# Substitutions in a minibinder against a UPF0033 domain-containing protein

The target was a UPF0033 domain-containing protein from unclassified Acidobacteriota.

Target sequence: MNVPVRPDEVLDAVGLYCPVPIIRTAERIRAMAAGRILEVVSDDRVILVDMPAWCRSAGHEYLGHAQNGREYRLFVKKNRRREKTP

Starting binder sequence: GNLSEETLRRLSKEVKEIFERNRDEIEKKGMKSFQVFDIIKKESGMSTKDLEEVIEFMKRNHPEYFNAIFYGNQ

Predicted starting complex, target first:
Amino acid sequence: MNVPVRPDEVLDAVGLYCPVPIIRTAERIRAMAAGRILEVVSDDRVILVDMPAWCRSAGHEYLGHAQNGREYRLFVKKNRRREKTP
Amino acid sequence: GNLSEETLRRLSKEVKEIFERNRDEIEKKGMKSFQVFDIIKKESGMSTKDLEEVIEFMKRNHPEYFNAIFYGNQ
Repeated sequence: MNVPVRPDEVLDAVGLYCPVPIIRTAERIRAMAAGRILEVVSDDRVILVDMPAWCRSAGHEYLGHAQNGREYRLFVKKNRRREKTP
Repeated sequence: GNLSEETLRRLSKEVKEIFERNRDEIEKKGMKSFQVFDIIKKESGMSTKDLEEVIEFMKRNHPEYFNAIFYGNQ
């Protein structure tokens, strides 16, 4: 069941185009405590491809997404391992 | 954003040039937009903030270039 989780923080990336929402996600995740969940809100469907790919590359957990009209709510959990950033 | 329009146009041309000389590798590896961003940042020497501003300028003013560079491998 793909039910949205409760995020600890929300990043509003509506109106931004990839890669910008990914860059902002990386910056926000770096400042978060491990185990915390970030919700990223975007209206660029490319993020549905880029975010899971970035999470794999950065070592964070992609929890999935929900769609609300033309917006996507993506959920990312910061893993306890060292943060890998570009 | 504090970059002048003249500077944004010049840097947009540099972004396109960097992409073109890396195009074969980018396409072969199926690089995603954030990976292409990293290549351009490294080769241009731009700060993250400046490159983001240039990219937003490109999306508004040169959407075909933006799409080819950042959305071409999705």

Every structure and every effect on binding reported here was computed, not measured.

## 1. E52D

E52D was predicted to make the binder bind far worse than the starting sequence, which remained the baseline. In binder helix 3, E52 had rested against target V20 and formed a salt bridge with target R24. Aspartate keeps the charge but is one methylene shorter, so reach may have been the problem. The variant could not be placed reliably on the target, leaving its contacts unknown.

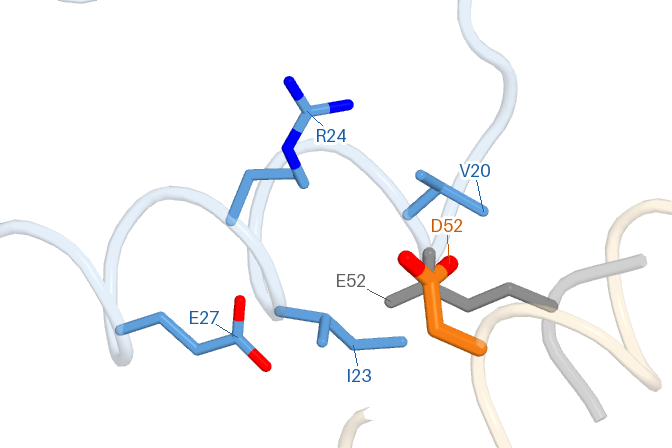
E52D near target V20, I23, R24 and E27, with the old side chain in gray, the new one in orange and target residues in blue. Dashes in these pictures mark polar contacts in a single prediction; only those that persist from model to model count as bonds in the text.

## 2. K32R

With K32R, computed binding came out about equal to the baseline, and the substitution was not kept. The binder's loop lysine had touched target V49 and A53. Arginine kept V49 and exchanged A53 for a salt bridge with target D50. Binder F34 also gained contact with D50, while binder E52 lost target V20, so gains and losses may have cancelled.

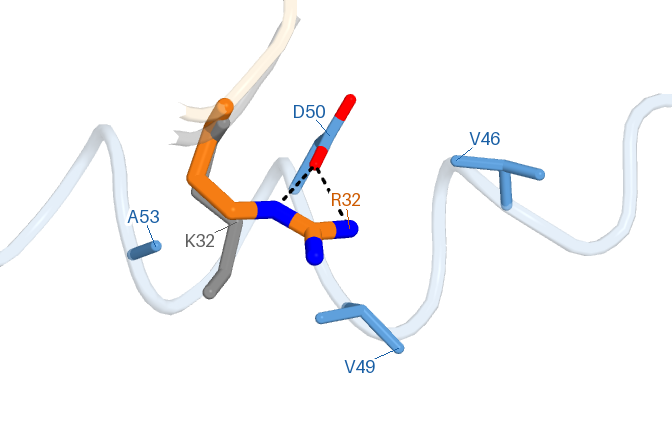
K32R with target V46, V49, D50 and A53.

## 3. E56Q

E56Q likely favored complex formation in the model, and this design became the baseline. E56, in binder helix 3, had made no steady target contact. Glutamine lay against target L16, Y17 and V20 and hydrogen-bonded to the Y17 backbone. Unlike a carboxylate, its neutral amide can donate hydrogen bonds, which probably suited this target loop. Elsewhere, binder E52 gained packing against target R24, and binder S33 lost target C18.

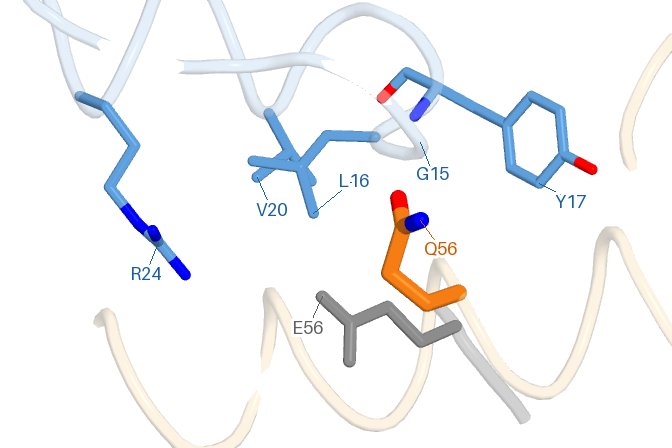
E56Q with target G15, L16, Y17, V20 and R24.

## 4. F70L

F70L was predicted to worsen binding and was dropped. F70, in binder helix 4, had sat against target P19, whereas leucine only grazed target C18 and P19. Binder I55 lost its P19 contact as well. Aromatic faces pair well with proline rings, and the smaller, aliphatic leucine probably covered this one less well.

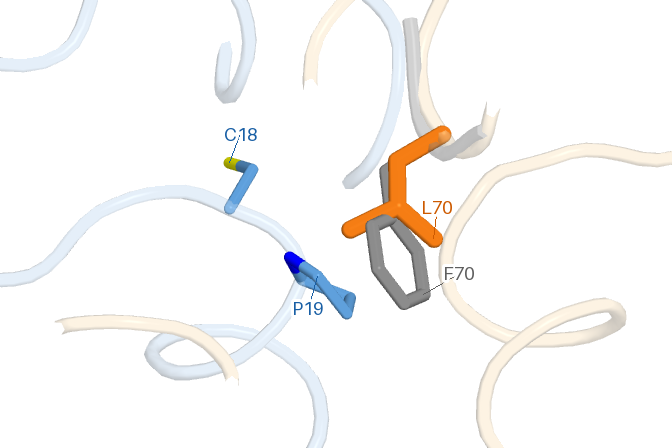
F70L beside target C18 and P19.

## 5. F34V and E52K

With F34V and E52K, modelled binding came out far weaker than for the baseline, which stood. No dependable arrangement of the complex emerged. F34, in binder helix 2, had contacted target I22, A53 and W54, and valine offered much less surface to that patch. E52K put a positive charge where the binder had paired with the positive target R24. Either substitution could have done the damage.

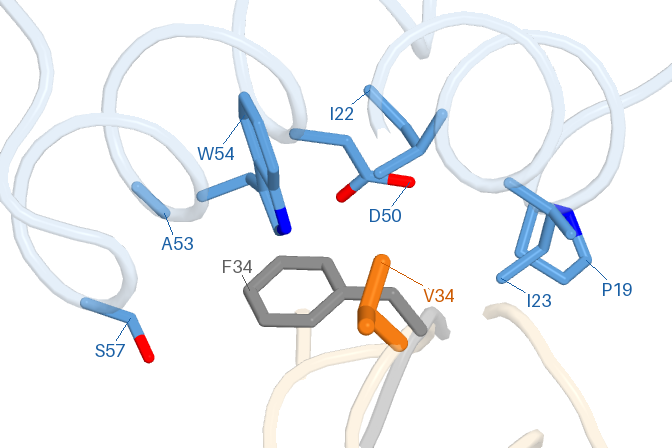
F34V, with the variant laid onto the earlier design's pose, among target P19, I22, I23, D50, A53, W54 and S57.

## 6. F70W

F70W was expected to favor complex formation and joined E56Q in the baseline. Like phenylalanine, tryptophan lay against target P19. Binder Q56 gained a hydrogen bond to the backbone of target G15 and lost contact with target V20. Taken with the leucine result, this suggested that a broad aromatic face suited position 70, although the gain may have come partly through the new hydrogen bond.

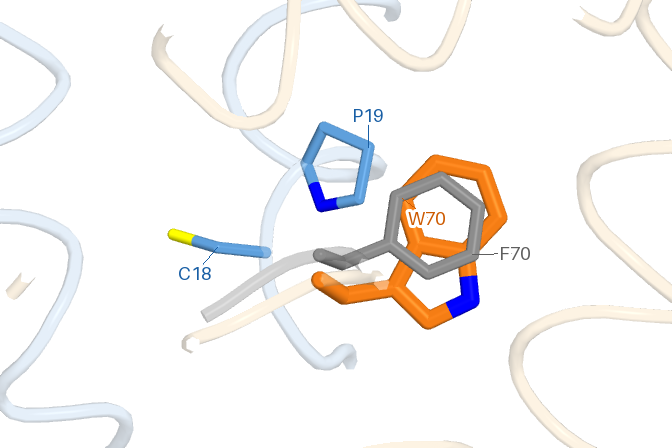
F70W beside target C18 and P19.

## 7. E52D

On the updated baseline, E52D was again predicted to make binding far worse, and glutamate stayed. This time aspartate retained the contact with target V20 and the salt bridge with target R24, and it lacked glutamate's close approach to the negative target E27. However, packing against R24 disappeared, as did the bond from binder Q56 to target G15. A salt bridge alone seemed insufficient without glutamate's length.

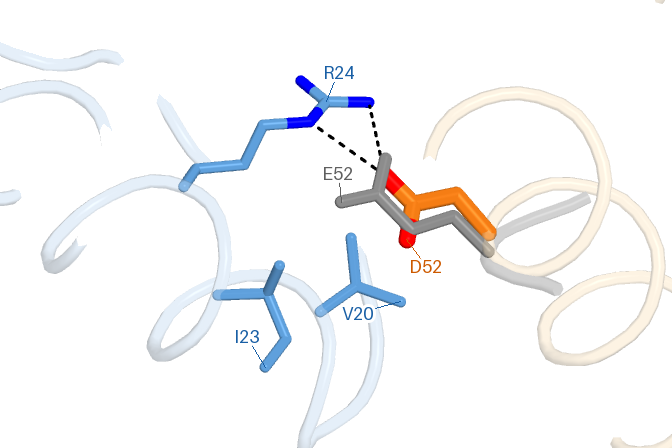
E52D with target V20, I23 and R24.

## 8. F34W and Y71R

With F34W and Y71R, predicted binding came out stronger than for the baseline, and both were carried forward. Binder W34 kept the contacts with target I22, A53 and W54 and added D50. In the binder's terminal loop, Y71 had touched target C18 and V46 and hydrogen-bonded to target D44. Arginine gave up C18, kept V46 and formed a salt bridge with D44. Binder K32 lost target A53. The larger ring and the charge pair were both plausible benefits, but their effects could not be separated.

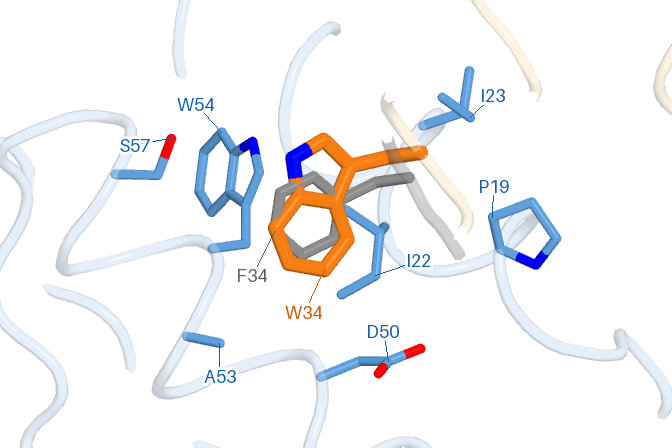
F34W among target P19, I22, I23, D50, A53, W54 and S57.

## 9. W34V

W34V likely disfavored complex formation, by a large computed margin, so tryptophan was retained. Valine touched target I22 and I23 but no longer reached D50, A53 or W54. Tryptophan had spanned two target helices, and a small branched side chain apparently could not, despite being hydrophobic.

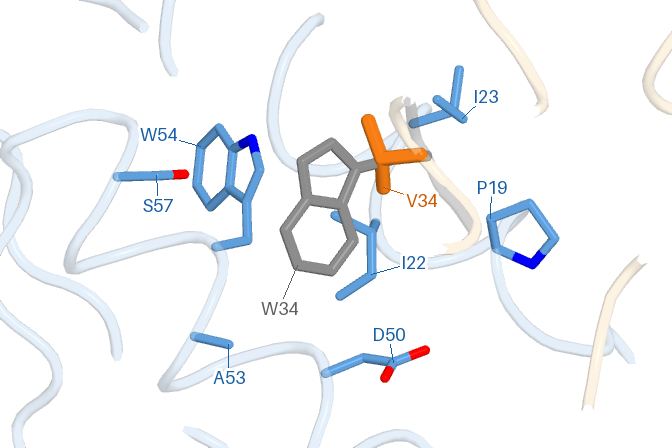
W34V among target P19, I22, I23, D50, A53, W54 and S57.

## 10. I55L

I55L made the binder bind worse in the prediction and was not adopted. At this position in binder helix 3, both isomers contacted target P19 and V20, so the contacts did not explain the loss. Isoleucine's branching may simply have fitted the surface more closely.

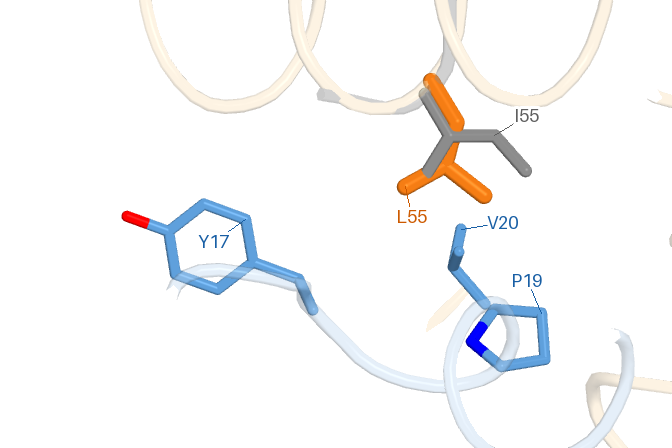
I55L with target Y17, P19 and V20.

## 11. I55E

With I55E, computed binding came out far weaker, and the baseline was unchanged. Where isoleucine had nestled against target P19 and V20, glutamate only brushed Y17, C18, P19 and V20. Binder Q56 also lost its hydrogen bond to target G15. A carboxylate is costly to strip of water, and this largely nonpolar stretch probably offered little in return.

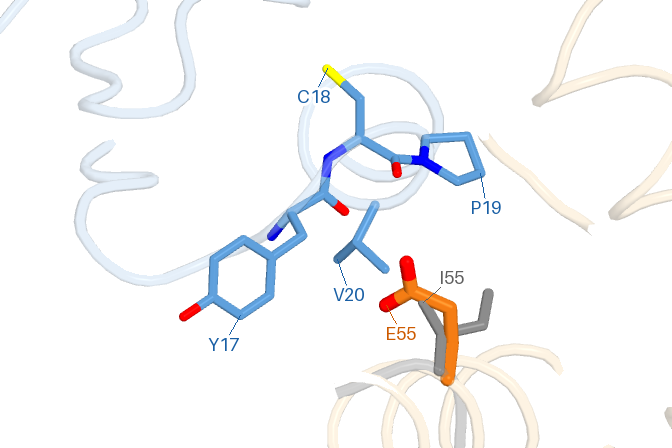
I55E with target Y17, C18, P19 and V20.

## 12. F37L and R71L

Together, F37L and R71L were predicted to strongly disfavor complex formation, and neither was kept. In binder helix 2, F37 had covered target P19 and I23, while leucine reached only I23. Binder L71 still touched target V46 but could not form the salt bridge with target D44. The decline could have reflected the lost proline contact, the lost charge pair or both.

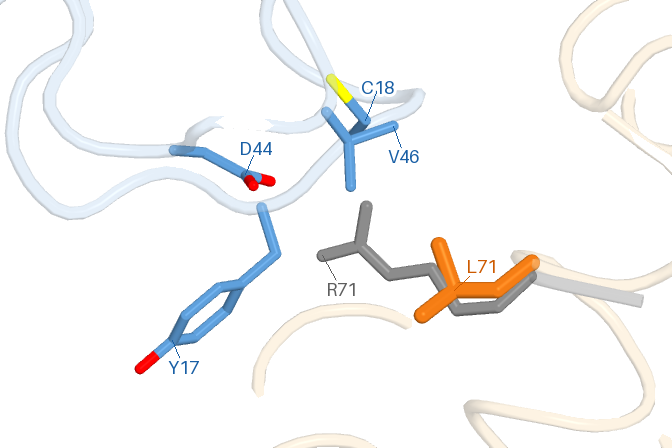
R71L with target Y17, C18, D44 and V46.

## 13. K59H and R60K

K59H and R60K, both in binder helix 3, made little difference to predicted binding, so the baseline stood. Histidine leaned on target Y17 as lysine had, and neither arginine nor lysine at position 60 touched the target consistently. The Y17 contact appeared to accept a ring as readily as a long, flexible chain.

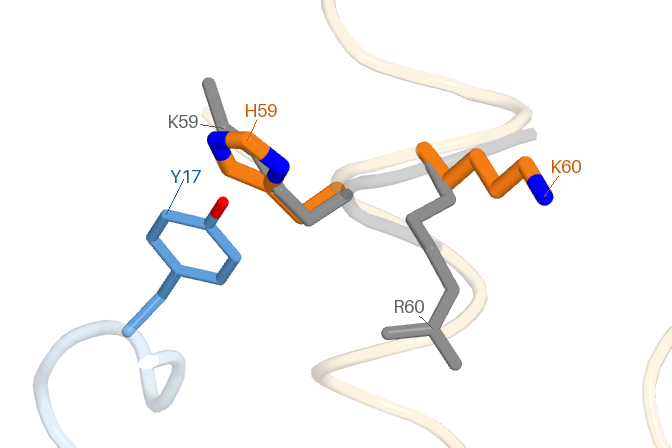
K59H and R60K shown with target Y17.

## 14. E52L

With E52L, modelled binding came out far weaker than for the baseline, and the design was set aside. Leucine contacted target V20 and I23 but lost both the packing and the salt bridge with target R24. Further along the helix, binder I55 lost target P19, and binder Q56 lost target L16 and its bond to G15. This suggested that the pairing of glutamate with R24 helped seat helix 3.

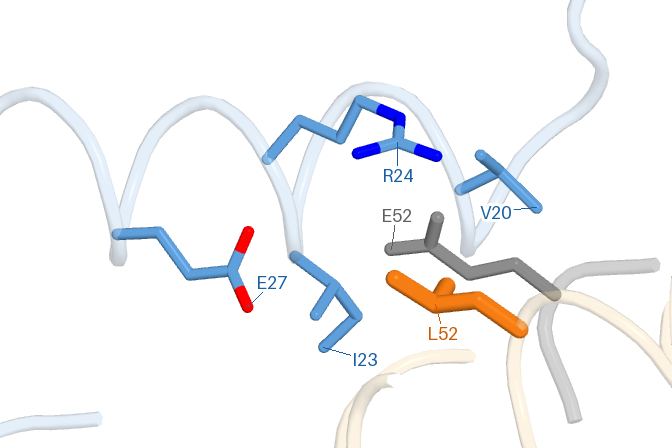
E52L with target V20, I23, R24 and E27.

## 15. L11H and K59H

L11H with K59H likely left complex formation about unchanged in the model, and the pair was not carried forward. Position 11, in binder helix 1, had no lasting target contact as either residue, and binder H59 again preserved the contact with target Y17. The outcome was consistent with an essentially unaltered interface.

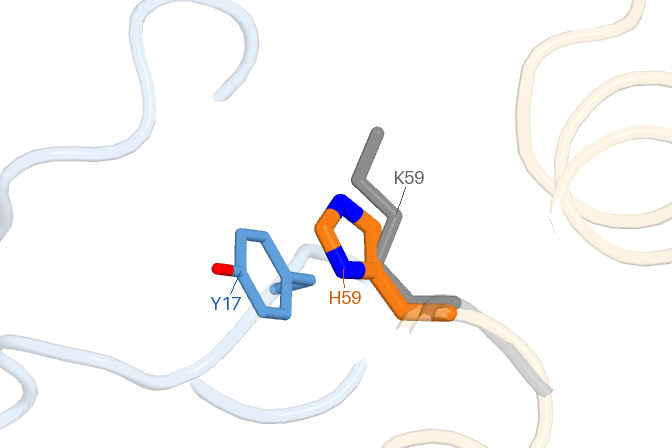
K59H beside target Y17.

## 16. Q35E and K59H

Q35E and K59H were predicted to leave the binder binding much as before, and the baseline was retained. Although position 35 followed W34 in binder helix 2, neither glutamine nor glutamate there engaged the target steadily, which may be why the added charge was tolerated. Binder H59 once more took lysine's place against target Y17.

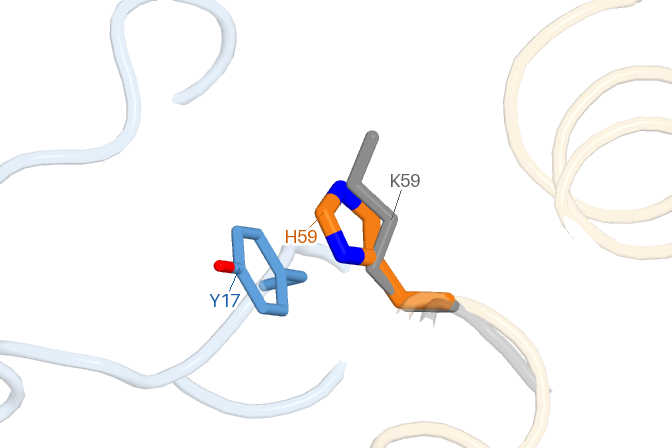
K59H with target Y17.

## 17. F37Y and Q56V

With F37Y and Q56V, expected binding came out far weaker than for the baseline, and both were dropped. Binder Y37 kept the contacts with target P19 and I23. Binder V56 touched only target Y17, losing L16 and the hydrogen bonds to the G15 and Y17 backbone. Binder E52 also lost its packing against target R24, and binder I55 lost target P19. The contacts pointed toward the missing amide, but a cost from the tyrosine hydroxyl could not be excluded.

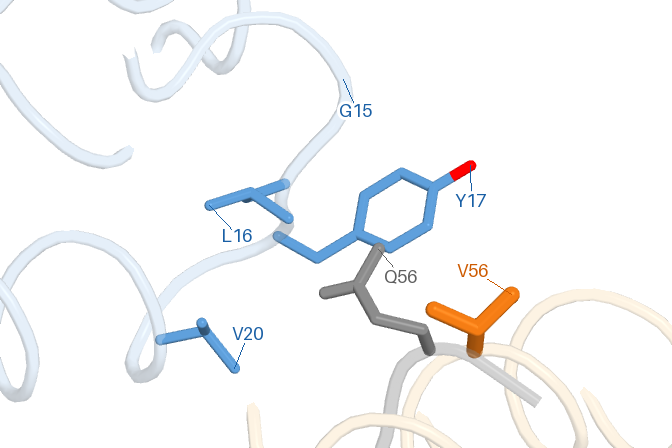
Q56V with target G15, L16, Y17 and V20.

## Final design and what the predictions favored

Design 8 was the best overall. It carried F34W, E56Q, F70W and Y71R and was predicted to bind far better than the starting binder, with a confidently modelled interface.

Final binder sequence: GNLSEETLRRLSKEVKEIFERNRDEIEKKGMKSWQVFDIIKKESGMSTKDLEEVIQFMKRNHPEYFNAIWRGNQ

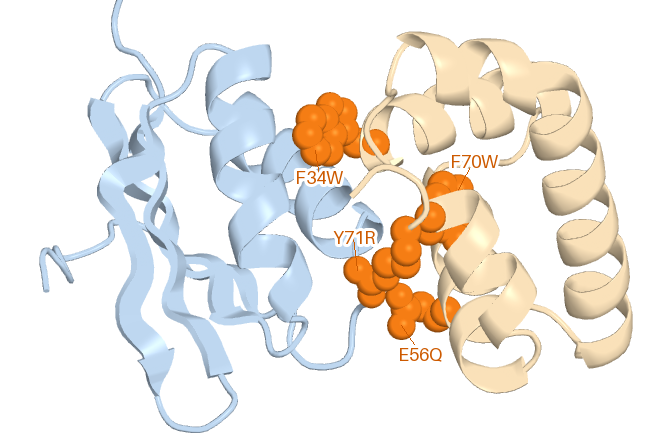
The whole final complex, with the target in pale blue, the binder in pale orange and side chains that differ from the start as orange spheres.

The predictions favored a binder that surrounded target P19 and its neighbors with well-fitted hydrophobic side chains. Tryptophan did best at binder position 70 and isoleucine at 55, while F37 covered target P19 and I23, though it was never varied alone. Binder position 34 called for a large aromatic ring reaching from target I22 across to A53 and W54.

Around that core, the favored polar residues were glutamate at binder position 52, long enough to lie against target R24 as well as pair with it, and glutamine at 56, bonding to the backbone of target G15 and Y17. Binder R71 paired with target D44, but its contribution was never isolated. Binder S33, which touched target P19 and hydrogen-bonded to D50, and binder F66, which met target Y17, went untested. Lysine and histidine served about equally at binder position 59, and the substitutions tried at 11, 32, 35 and 60 made little difference.

The predictions argued against smaller aliphatic residues at binder positions 34 and 70, leucine or a negative charge at 55, and a shorter or uncharged side chain at 52. Even the conservative E52D and I55L, which kept their target partners, weakened predicted binding, suggesting that length and shape mattered here alongside charge and hydrophobicity.